Mutating an antibody Fv against a methyltransferase domain-containing protein

The target was a methyltransferase domain-containing protein from Actinomycetota.

Target sequence (its residues carry no prefix): MAETEGTRTFAVAGTTYDSFMGRYSVPLAALFADAAGVTTGRQAVDVGCGPGALTTVLVERLGADAVLACDPSPSFVQECSARLPGVAVREGRAEELPFADDVADLALAQLVLHFVSDAHRAAQEMARVVRPGGTVAACVWDFANGM

Starting Fv (H: for heavy, L: for light, each numbered sequentially): VH: QVQLQESGAELVRPGASVKLSCKASGYSFTRSWVNWVKQRPGQGLEWIGNILKLIDETNYNQKFKDKATLTVDKSSNTAYIQLSSPTSEDSAVYYCTRYASSNFYWGQGTTLTVSA VL: DIQLTQSPALMSASPGEKVTMTCSASSSINYIYWYQQKPRSSPKPWIYLTSKLASGVPARFSGSGSGTSYSLTISSMEAEDAATYYCQQFFLDILTFGGGTKLELK

Predicted complex (target, then binder):
Amino acid sequence: MAETEGTRTFAVAGTTYDSFMGRYSVPLAALFADAAGVTTGRQAVDVGCGPGALTTVLVERLGADAVLACDPSPSFVQECSARLPGVAVREGRAEELPFADDVADLALAQLVLHFVSDAHRAAQEMARVVRPGGTVAACVWDFANGM
Amino acid sequence: QVQLQESGAELVRPGASVKLSCKASGYSFTRSWVNWVKQRPGQGLEWIGNILKLIDETNYNQKFKDKATLTVDKSSNTAYIQLSSPTSEDSAVYYCTRYASSNFYWGQGTTLTVSA
Amino acid sequence: DIQLTQSPALMSASPGEKVTMTCSASSSINYIYWYQQKPRSSPKPWIYLTSKLASGVPARFSGSGSGTSYSLTISSMEAEDAATYYCQQFFLDILTFGGGTKLELK
């Protein structure tokens, strides 16, 4: 009974979420960007951006004009967009990304995929928005540490 | 840096269509939100709209939806604002601006004067 | 559309006075940005993300607020602070400016 209803569990106010979850997401974002090959000259889509922890790191490395982002939560979209005005942030589910084919070199999902209702469709969408030869990467929680 | 070079001051007659330009060096305008802002003499700042060519999106302030047309030419790396049927109300300084590194970078502005 | 209302439209302050100006939003927003503009100049970034000072902005400036109510404060007015100050918000690629507060030296 996996439903898109799972997207409602993340409808936390952006500032509250950033204060609570930012402690873990921000340090992790730099490591994830390193592992995914985020280097100058590349273009990235941040899938499930939340309040913008990974998005901020991507902007620092690539520039705002090389970053697109989306999240199913309207409040996170609003927060991320207001925090990073140069980034196009759109409401959208990972299973139906609000971007055209081949817009980026990278599609990154930090701590997102175990919250989506159809991870295979999400992976297909991430591959769709990435140019041939590009990279699709995901980072998930280690549940052994009690989250 | 980002350098924004805007077209020079313009003097036009009412009704004569006018096109102002904004050119960036050091980066591609097709991948940046380009914002246009109007300021009449002695008055405040009005956002006209923006355009991001990469995803083919253009947003307009409803006040300017029938006045302004925003385009980006990829081959010349130049953003344009075209003002239809100018009147004296359109006499103003027009800025292009983009966001980078936690701030909006502004051009010097183009003064448009529409003769009475 | 979100509207920003700045108050007062015009104010004066003597050197050393504390100055506070406000920016009210028609609905809740996440952040406010402030710009300083002097005659014949482009607006300059002044305060970003509600409370963070742009590079080169003197420490006597501060920003605060949340929801629909935001303010810019000068702890002690100096002559060079006479300018027009604009608030601005950014929501889903849409920029909105306040009408401005003109601050004059008394």
């Amino acid at each position: 009974m996996a439903e898109t209803e799972g997207t409602r569990t993340f409808a936390v106010a952006g500032t509250t979420y950033d204060s609570f979850m930012g402690r873990y997401s921000v340090p992790l974002a730099a490591l994830f960007a390193d592992a995914a090959g985020v280097t100058t000259g590349r273009q990235a889509v941040d899938v499930g951006c939340g309040p913008g922890a990974l998005t901020t790191v991507l902007v620092e490395r690539l520039g705002a004009d090389a970053v697109l982002a989306c999240d199913p939560s309207p409040s996170f979209v609003q927060e991320c967009s207001a925090r990073l005005p140069g980034v196009a942030v759109r409401e959208g589910r990972a299973e139906e990304l609000p971007f055209a084919d081949d817009v980026a070199d990278l599609a990154l999902a930090q701590l997102v995929l175990h919250f989506v209702s159809d991870a295979h469709r999400a992976a297909q969408e991430m591959a769709r928005v990435v140019r041939p030869g590009g990279t699709v990467a995901a980072c998930v929680w280690d549940f052994a540490n009690g989250m | 840096q980002v350098q924004l070079q805007e077209s020079g001051a313009e003097l036009v007659r009412p009704g004569a269509s006018v096109k102002l330009s904004c050119k960036a060096s050091g980066y591609s305008f097709t991948r940046s939100w380009v914002n246009w802002v109007k300021q009449r003499p002695g008055q405040g700042l009005e956002w006209i709209g923006n355009i991001l060519k990469l995803i083919d999106e253009t947003n307009y302030n409803q006040k300017f939806k029938d006045k302004a047309t925003l385009t980006v030419d990829k081959s010349s790396n130049t953003a344009y604002i075209q003002l239809s049927s100018p009147t004296s109300e359109d006499s103003a300084v027009y800025y292009c601006t983009r966001y980078a590194s936690s701030n909006f970078y502004w051009g010097q502005g183009t003064t448009l004067t529409v003769s009475a | 559309d979100i509207q920003l209302t700045q108050s007062p439209a015009l104010m004066s302050a003597s050197p050393g006075e504390k100055v506070t100006m406000t920016c009210s939003a028609s609905s809740s927003i996440n952040y406010i940005y402030w710009y300083q503009q002097k005659p014949r100049s482009s607006p300059k970034p002044w305060i970003y993300l509600t409370s963070k000072l742009a590079s080169g902005v003197p420490a006597r400036f501060s920003g605060s607020g949340s929801g629909t109510s935001y303010s810019l404060t000068i702890s002690s007015m100096e002559a060079e602070d006479a300018a027009t100050y604009y608030c601005q918000q950014f929501f889903l690629d849409i920029l909105t400016f306040g009408g401005g507060t003109k601050l004059e030296l008394k």

All structures and binding changes described here were computed by a model, not measured.

1. The first design combined H:L52F and H:I55V in CDR-H2 with L:F90Y in CDR-L3, and was predicted to bind worse than the starting Fv. H:Phe52 rested against Ala88, which the leucine had only grazed, and L:Tyr90 added a hydrogen bond to the Pro85 backbone. The shorter H:Val55, however, nearly lost touch with Leu68 on a target strand. That loss may have outweighed the gains, but none of the three was tested alone. The set was dropped.

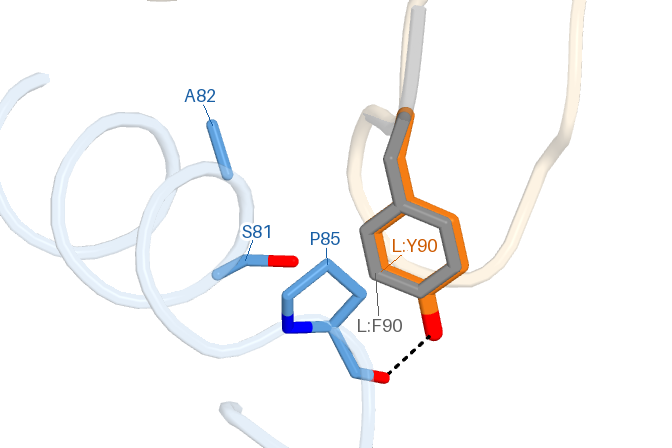
L:F90Y beside Ser81, Ala82 and Pro85, with the old side chain in gray, the new one in orange and target residues in blue. Here and below, any dashes link polar atoms that lie close in one sampled model; the text goes by what most predictions agree on, which may be fewer bonds.

2. H:R31Y, in CDR-H1 of the starting Fv, was predicted to weaken binding and was not kept. The arginine had hydrogen-bonded to Gln43 and lain against Asp65, although it sat near the like charge of Arg131. Tyrosine removed that charge but could not be placed with confidence, so the structural reason remained uncertain.

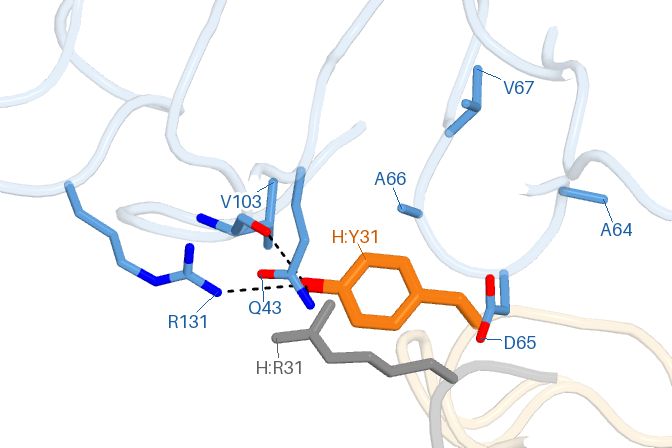
H:R31Y with target residues including Gln43, Asp65 and Arg131.

3. Together, H:R31N and the CDR-L1 mutations L:N30H and L:Y33M were predicted to be neutral. H:Asn31 preserved the hydrogen bond to Gln43 without putting a positive charge near Arg131. L:His30 traded hydrogen bonds to Gln78 and Glu79 for packing against Ala82 and Arg83, while L:Met33 stayed on Pro85 but lost the tyrosine's bond to the Ala82 backbone. Gains and losses may have cancelled, and the starting Fv remained the best design so far.

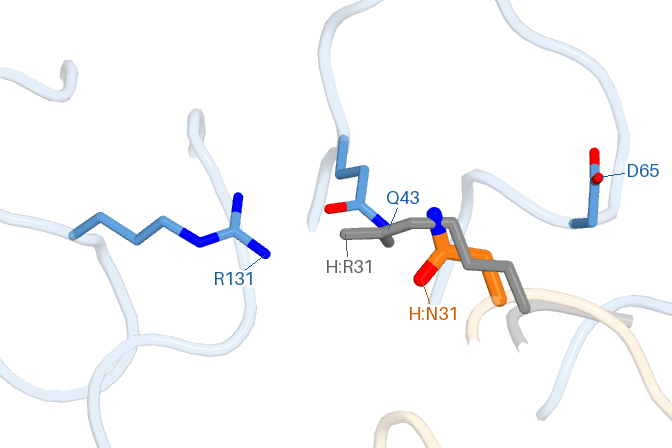
H:R31N near Gln43, Asp65 and Arg131 of the target.

4. With H:Y99F in CDR-H3, computed binding went up. Both rings lay against the target loop at Pro85 and Gly86, a surface with no polar side chain to pair with a hydroxyl. Elsewhere, L:Tyr31 gained contact with Pro85 and a hydrogen bond to the Arg83 backbone, while L:Asn30 lost its bonds to Gln78 and Glu79. The benefit may have come from the less polar ring or from this wider resettling. This became the best design so far.

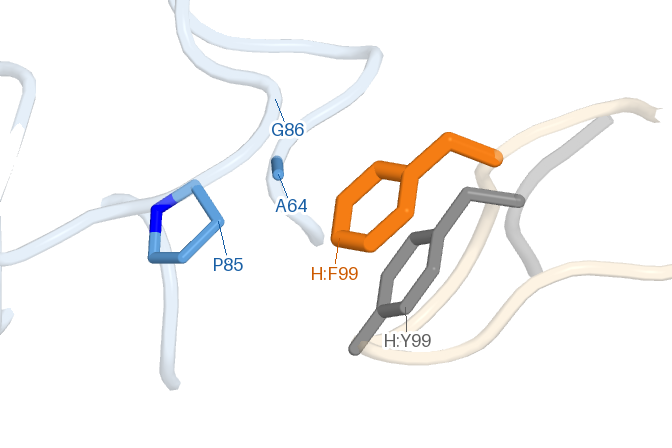
H:Y99F beside Ala64, Pro85 and Gly86, with the old binder laid onto the new pose.

5. Adding H:L54R in CDR-H2 to design 4 was predicted to be deleterious. The leucine had covered the hydrophobic pair Leu68 and Val103. Arginine still reached Leu68 and hydrogen-bonded to the backbones of Asp65 and Val103, but H:Arg31 lost its bond to Gln43. The new bonds probably did not repay the cost of bringing a charge onto a nonpolar patch, and the leucine stayed.

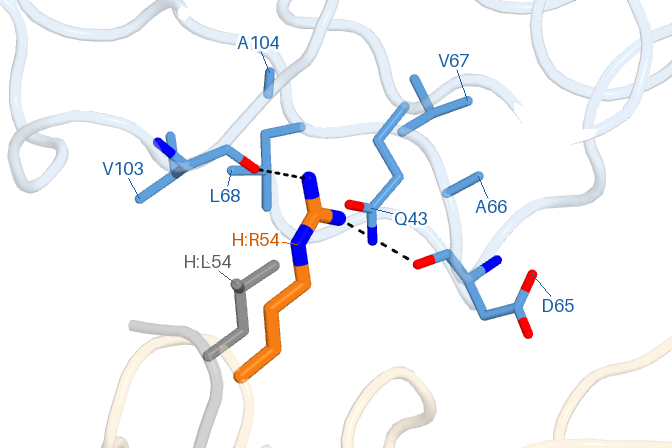
H:L54R among target residues including Gln43, Asp65, Leu68 and Val103.

6. H:L54T, the reversion H:F99Y and L:L92E in CDR-L3 gave a design predicted to bind far worse than design 4. H:Thr54 let go of Leu68 and only brushed Val103. L:Glu92 replaced packing against Gln78 with a hydrogen bond from its own backbone, and H:Tyr99 still covered Pro85 and Gly86. Losing both leucines' packing while undoing a favorable mutation plausibly added up, though the shares could not be separated. All three were discarded.

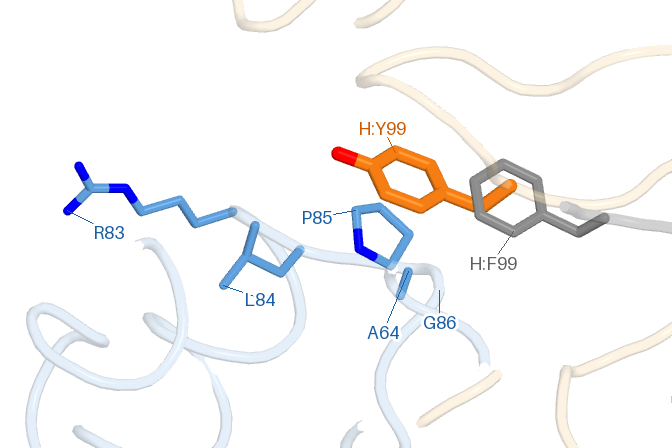
H:F99Y with Ala64 and the target stretch from Arg83 to Gly86.

7. H:W33N in CDR-H1 was predicted to strengthen binding over design 4. Tryptophan had simply leaned on Gly86, whereas asparagine hydrogen-bonded to that residue's backbone and touched Asp65. The pose shifted, bringing H:Leu54 against Gln43 and Ala66 and H:Phe104 back to Pro85, at the expense of some CDR-L1 contacts. A small amide seemed to suit this loop backbone better than a bulky indole. The best design so far now carried H:W33N and H:Y99F.

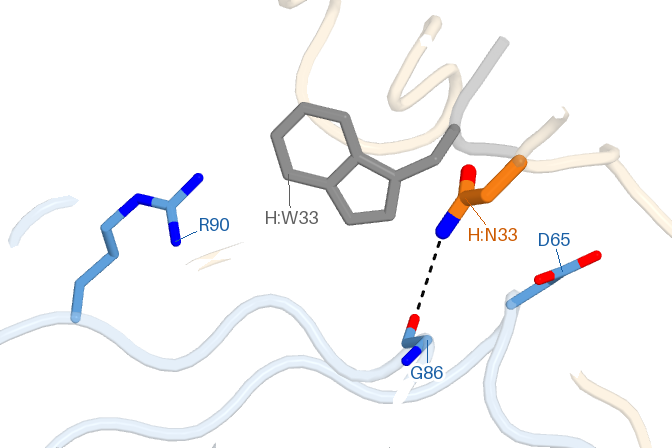
H:W33N with Asp65, Gly86 and Arg90 of the target.

8. H:L54R was tried on design 7, and computed binding went down. Arginine hydrogen-bonded to the backbones of Ala66 and Val103 but gave up the leucine's packing against Val103. Across the interface, L:Asn30 and L:Tyr31 lost their hydrogen bonds to Glu79. Its rejection in both backgrounds suggested that this position favored a nonpolar side chain.

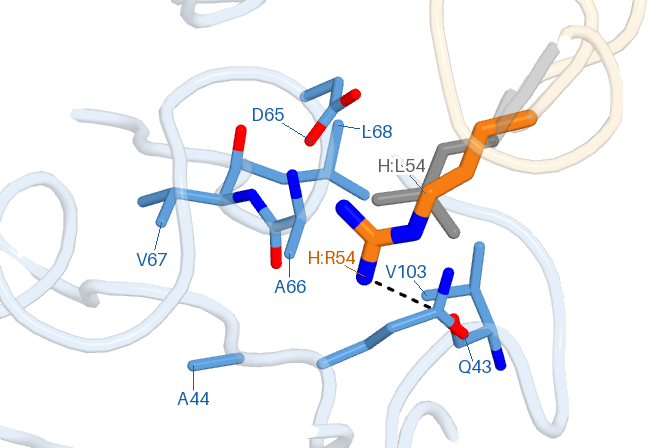
H:L54R beside target residues including Gln43, Ala66, Leu68 and Val103.

9. H:F104D in CDR-H3 left computed binding about level with design 7. The phenylalanine had touched Pro85, while aspartate found no stable partner on the target. H:Phe99 also slipped off Pro85, but H:Ser101 moved against it, perhaps compensating. The ring at H:104 appeared dispensable, though the mutation was not carried forward.

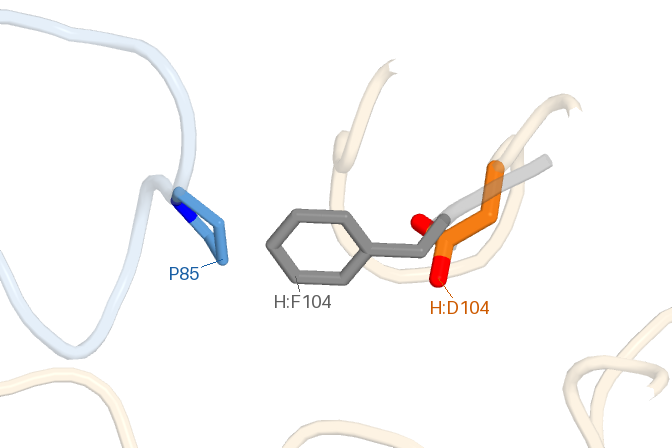
H:F104D and the target's Pro85.

10. H:I55F in CDR-H2 was predicted to be strongly deleterious relative to design 7. Isoleucine had contacted Leu68, and the larger ring also reached Ala88 and the target's own Phe99. Meanwhile H:Asn33 came away from Asp65 and H:Leu54 from Gln43. The extra bulk may have pried these neighbors out of place, so that touching more of the target made for a poorer fit. Isoleucine was retained.

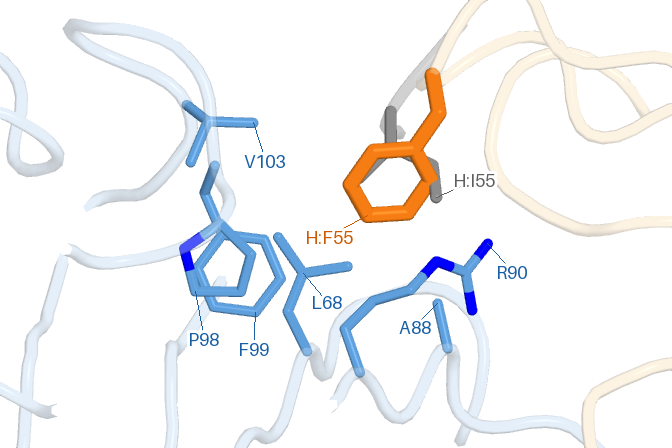
H:I55F among target residues including Leu68, Ala88 and Phe99.

11. The combination of H:R98Q and H:F104Y in CDR-H3 with L:Y31F in CDR-L1 was predicted to bind about as well as design 7. H:Gln98 lost the arginine's salt bridge to Asp65, and H:Tyr104 stayed on Pro85. L:Phe31 kept Ala82 and Arg83 but, lacking a hydroxyl, no longer bonded to Glu79. The contacts did not explain why these polar losses cost so little. Design 7 remained the best design so far.

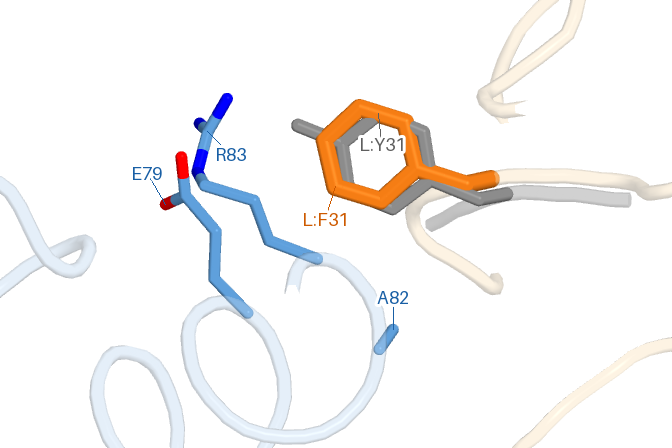
L:Y31F beside Glu79, Ala82 and Arg83 of the target.

12. With H:I55D, computed binding fell far below that of design 7. Aspartate formed a salt bridge with Arg90 but abandoned Leu68, and H:Asn33 lost both its contact with Asp65 and its bond to Gly86. A charge pair apparently could not replace the hydrophobic fit, and the mutation was dropped. Taken with phenylalanine and, less cleanly, valine, this suggested that H:55 was sensitive to both size and polarity.

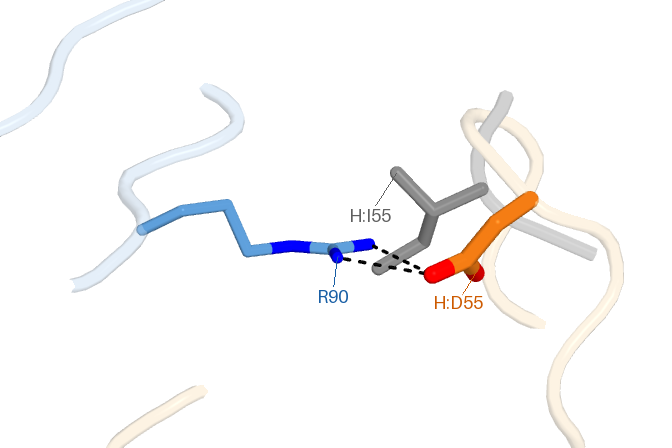
H:I55D and the target's Arg90, with the old binder laid onto the new pose.

13. The charge reversal H:R31D was predicted to be neutral against design 7 and was not adopted. In this background the arginine only grazed Asp65, and aspartate did the same. With so little contact, the sign of the charge probably mattered little. The tyrosine in design 2, by contrast, had replaced an arginine still bonded to Gln43.

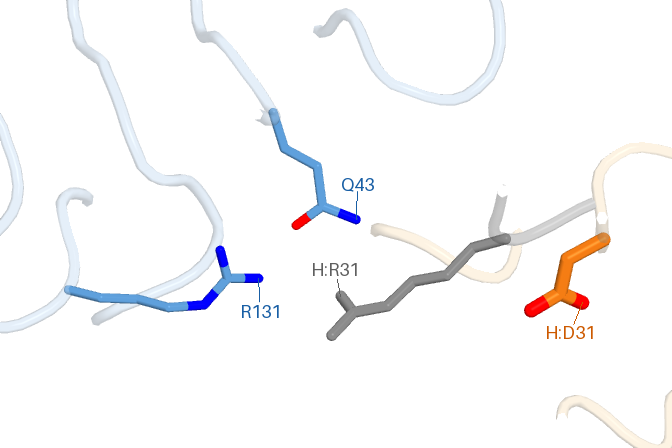
H:R31D with Gln43 and Arg131 of the target.

14. H:F99H made little difference to computed binding. Histidine lay against Pro85 and Gly86 as phenylalanine had, although H:Phe104 lost touch with Pro85. Since this polar ring was tolerated, tyrosine's earlier disadvantage may have reflected its extra length more than its polarity. Design 7 was still the best design so far.

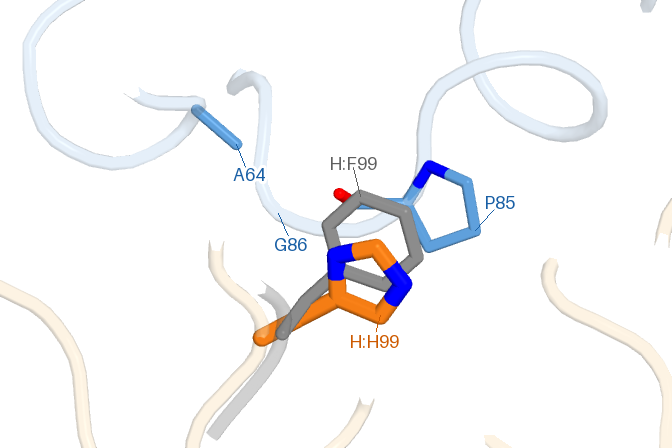
H:F99H beside Ala64, Pro85 and Gly86 of the target.

15. H:R98E, L:N30R and L:F91L together were predicted to strengthen binding over design 7, and were kept. H:Glu98 gave up the salt bridge to Asp65 and made no lasting target contact, while L:Leu91 in CDR-L3 touched Gln78 as phenylalanine had. Where L:Asn30 had hydrogen-bonded to Gln78 and Glu79, L:Arg30 stretched along the target helix, bonding to Ser75 and Gln78, reaching Ala82 and forming a salt bridge with Glu79. That offered a plausible explanation, but no design isolated any of these mutations.

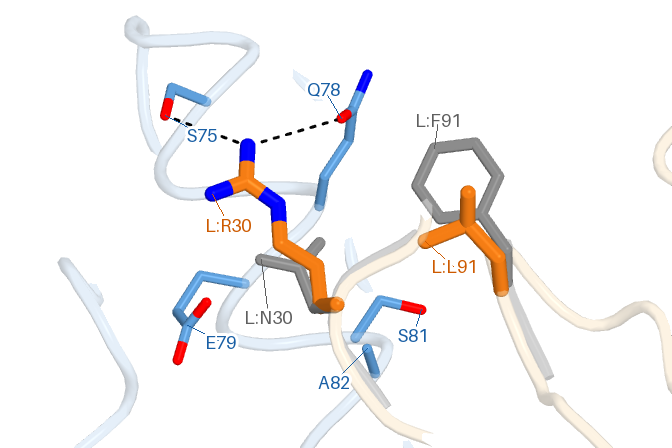
L:N30R and L:F91L with Ser75, Gln78, Glu79, Ser81 and Ala82 of the target.

Design 15 was the best overall, carrying H:W33N, H:R98E, H:Y99F, L:N30R and L:F91L. It was predicted to bind far better than the starting Fv, and its interface was modelled with confidence.

Final sequence: VH: QVQLQESGAELVRPGASVKLSCKASGYSFTRSNVNWVKQRPGQGLEWIGNILKLIDETNYNQKFKDKATLTVDKSSNTAYIQLSSPTSEDSAVYYCTEFASSNFYWGQGTTLTVSA VL: DIQLTQSPALMSASPGEKVTMTCSASSSIRYIYWYQQKPRSSPKPWIYLTSKLASGVPARFSGSGSGTSYSLTISSMEAEDAATYYCQQFLLDILTFGGGTKLELK

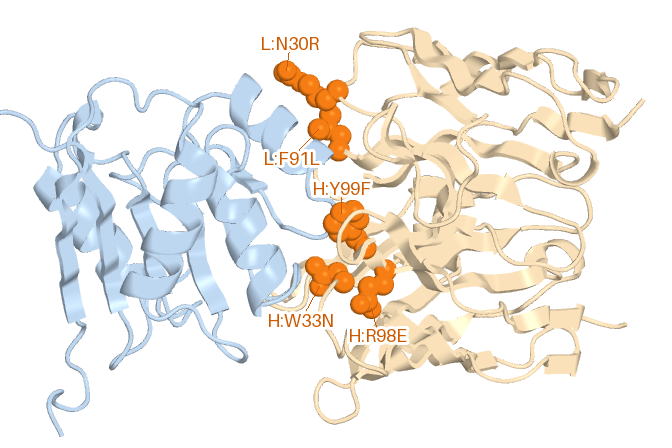
The final complex, with the target in pale blue, the binder in pale orange and side chains that differ from the start as orange spheres.

Against this target, the predictions favored aliphatic side chains over Leu68, namely H:Leu54 and H:Ile55. At the Pro85 and Gly86 loop, they favored a ring without a hydroxyl at H:99 and a small hydrogen-bonding asparagine at H:33. Along the helix from Ser75 to Arg83, the preferred design had an aromatic residue at L:31 and arginine at L:30, the latter supported only in combination. It also paired H:Glu57 and L:Asp93 with Arg90, and H:Lys53 with Asp65, though these positions were never varied.

There appeared to be more freedom at H:104 and H:98, and some at H:31, although H:Arg31 bonded to the backbone of Arg61 and Leu62 in the final model. The predictions argued against tyrosine at H:31, arginine at H:54 and, above all, a bulky ring or an acid at H:55. Around Leu68, they favored keeping the close hydrophobic fit even when a replacement offered new hydrogen bonds or a salt bridge.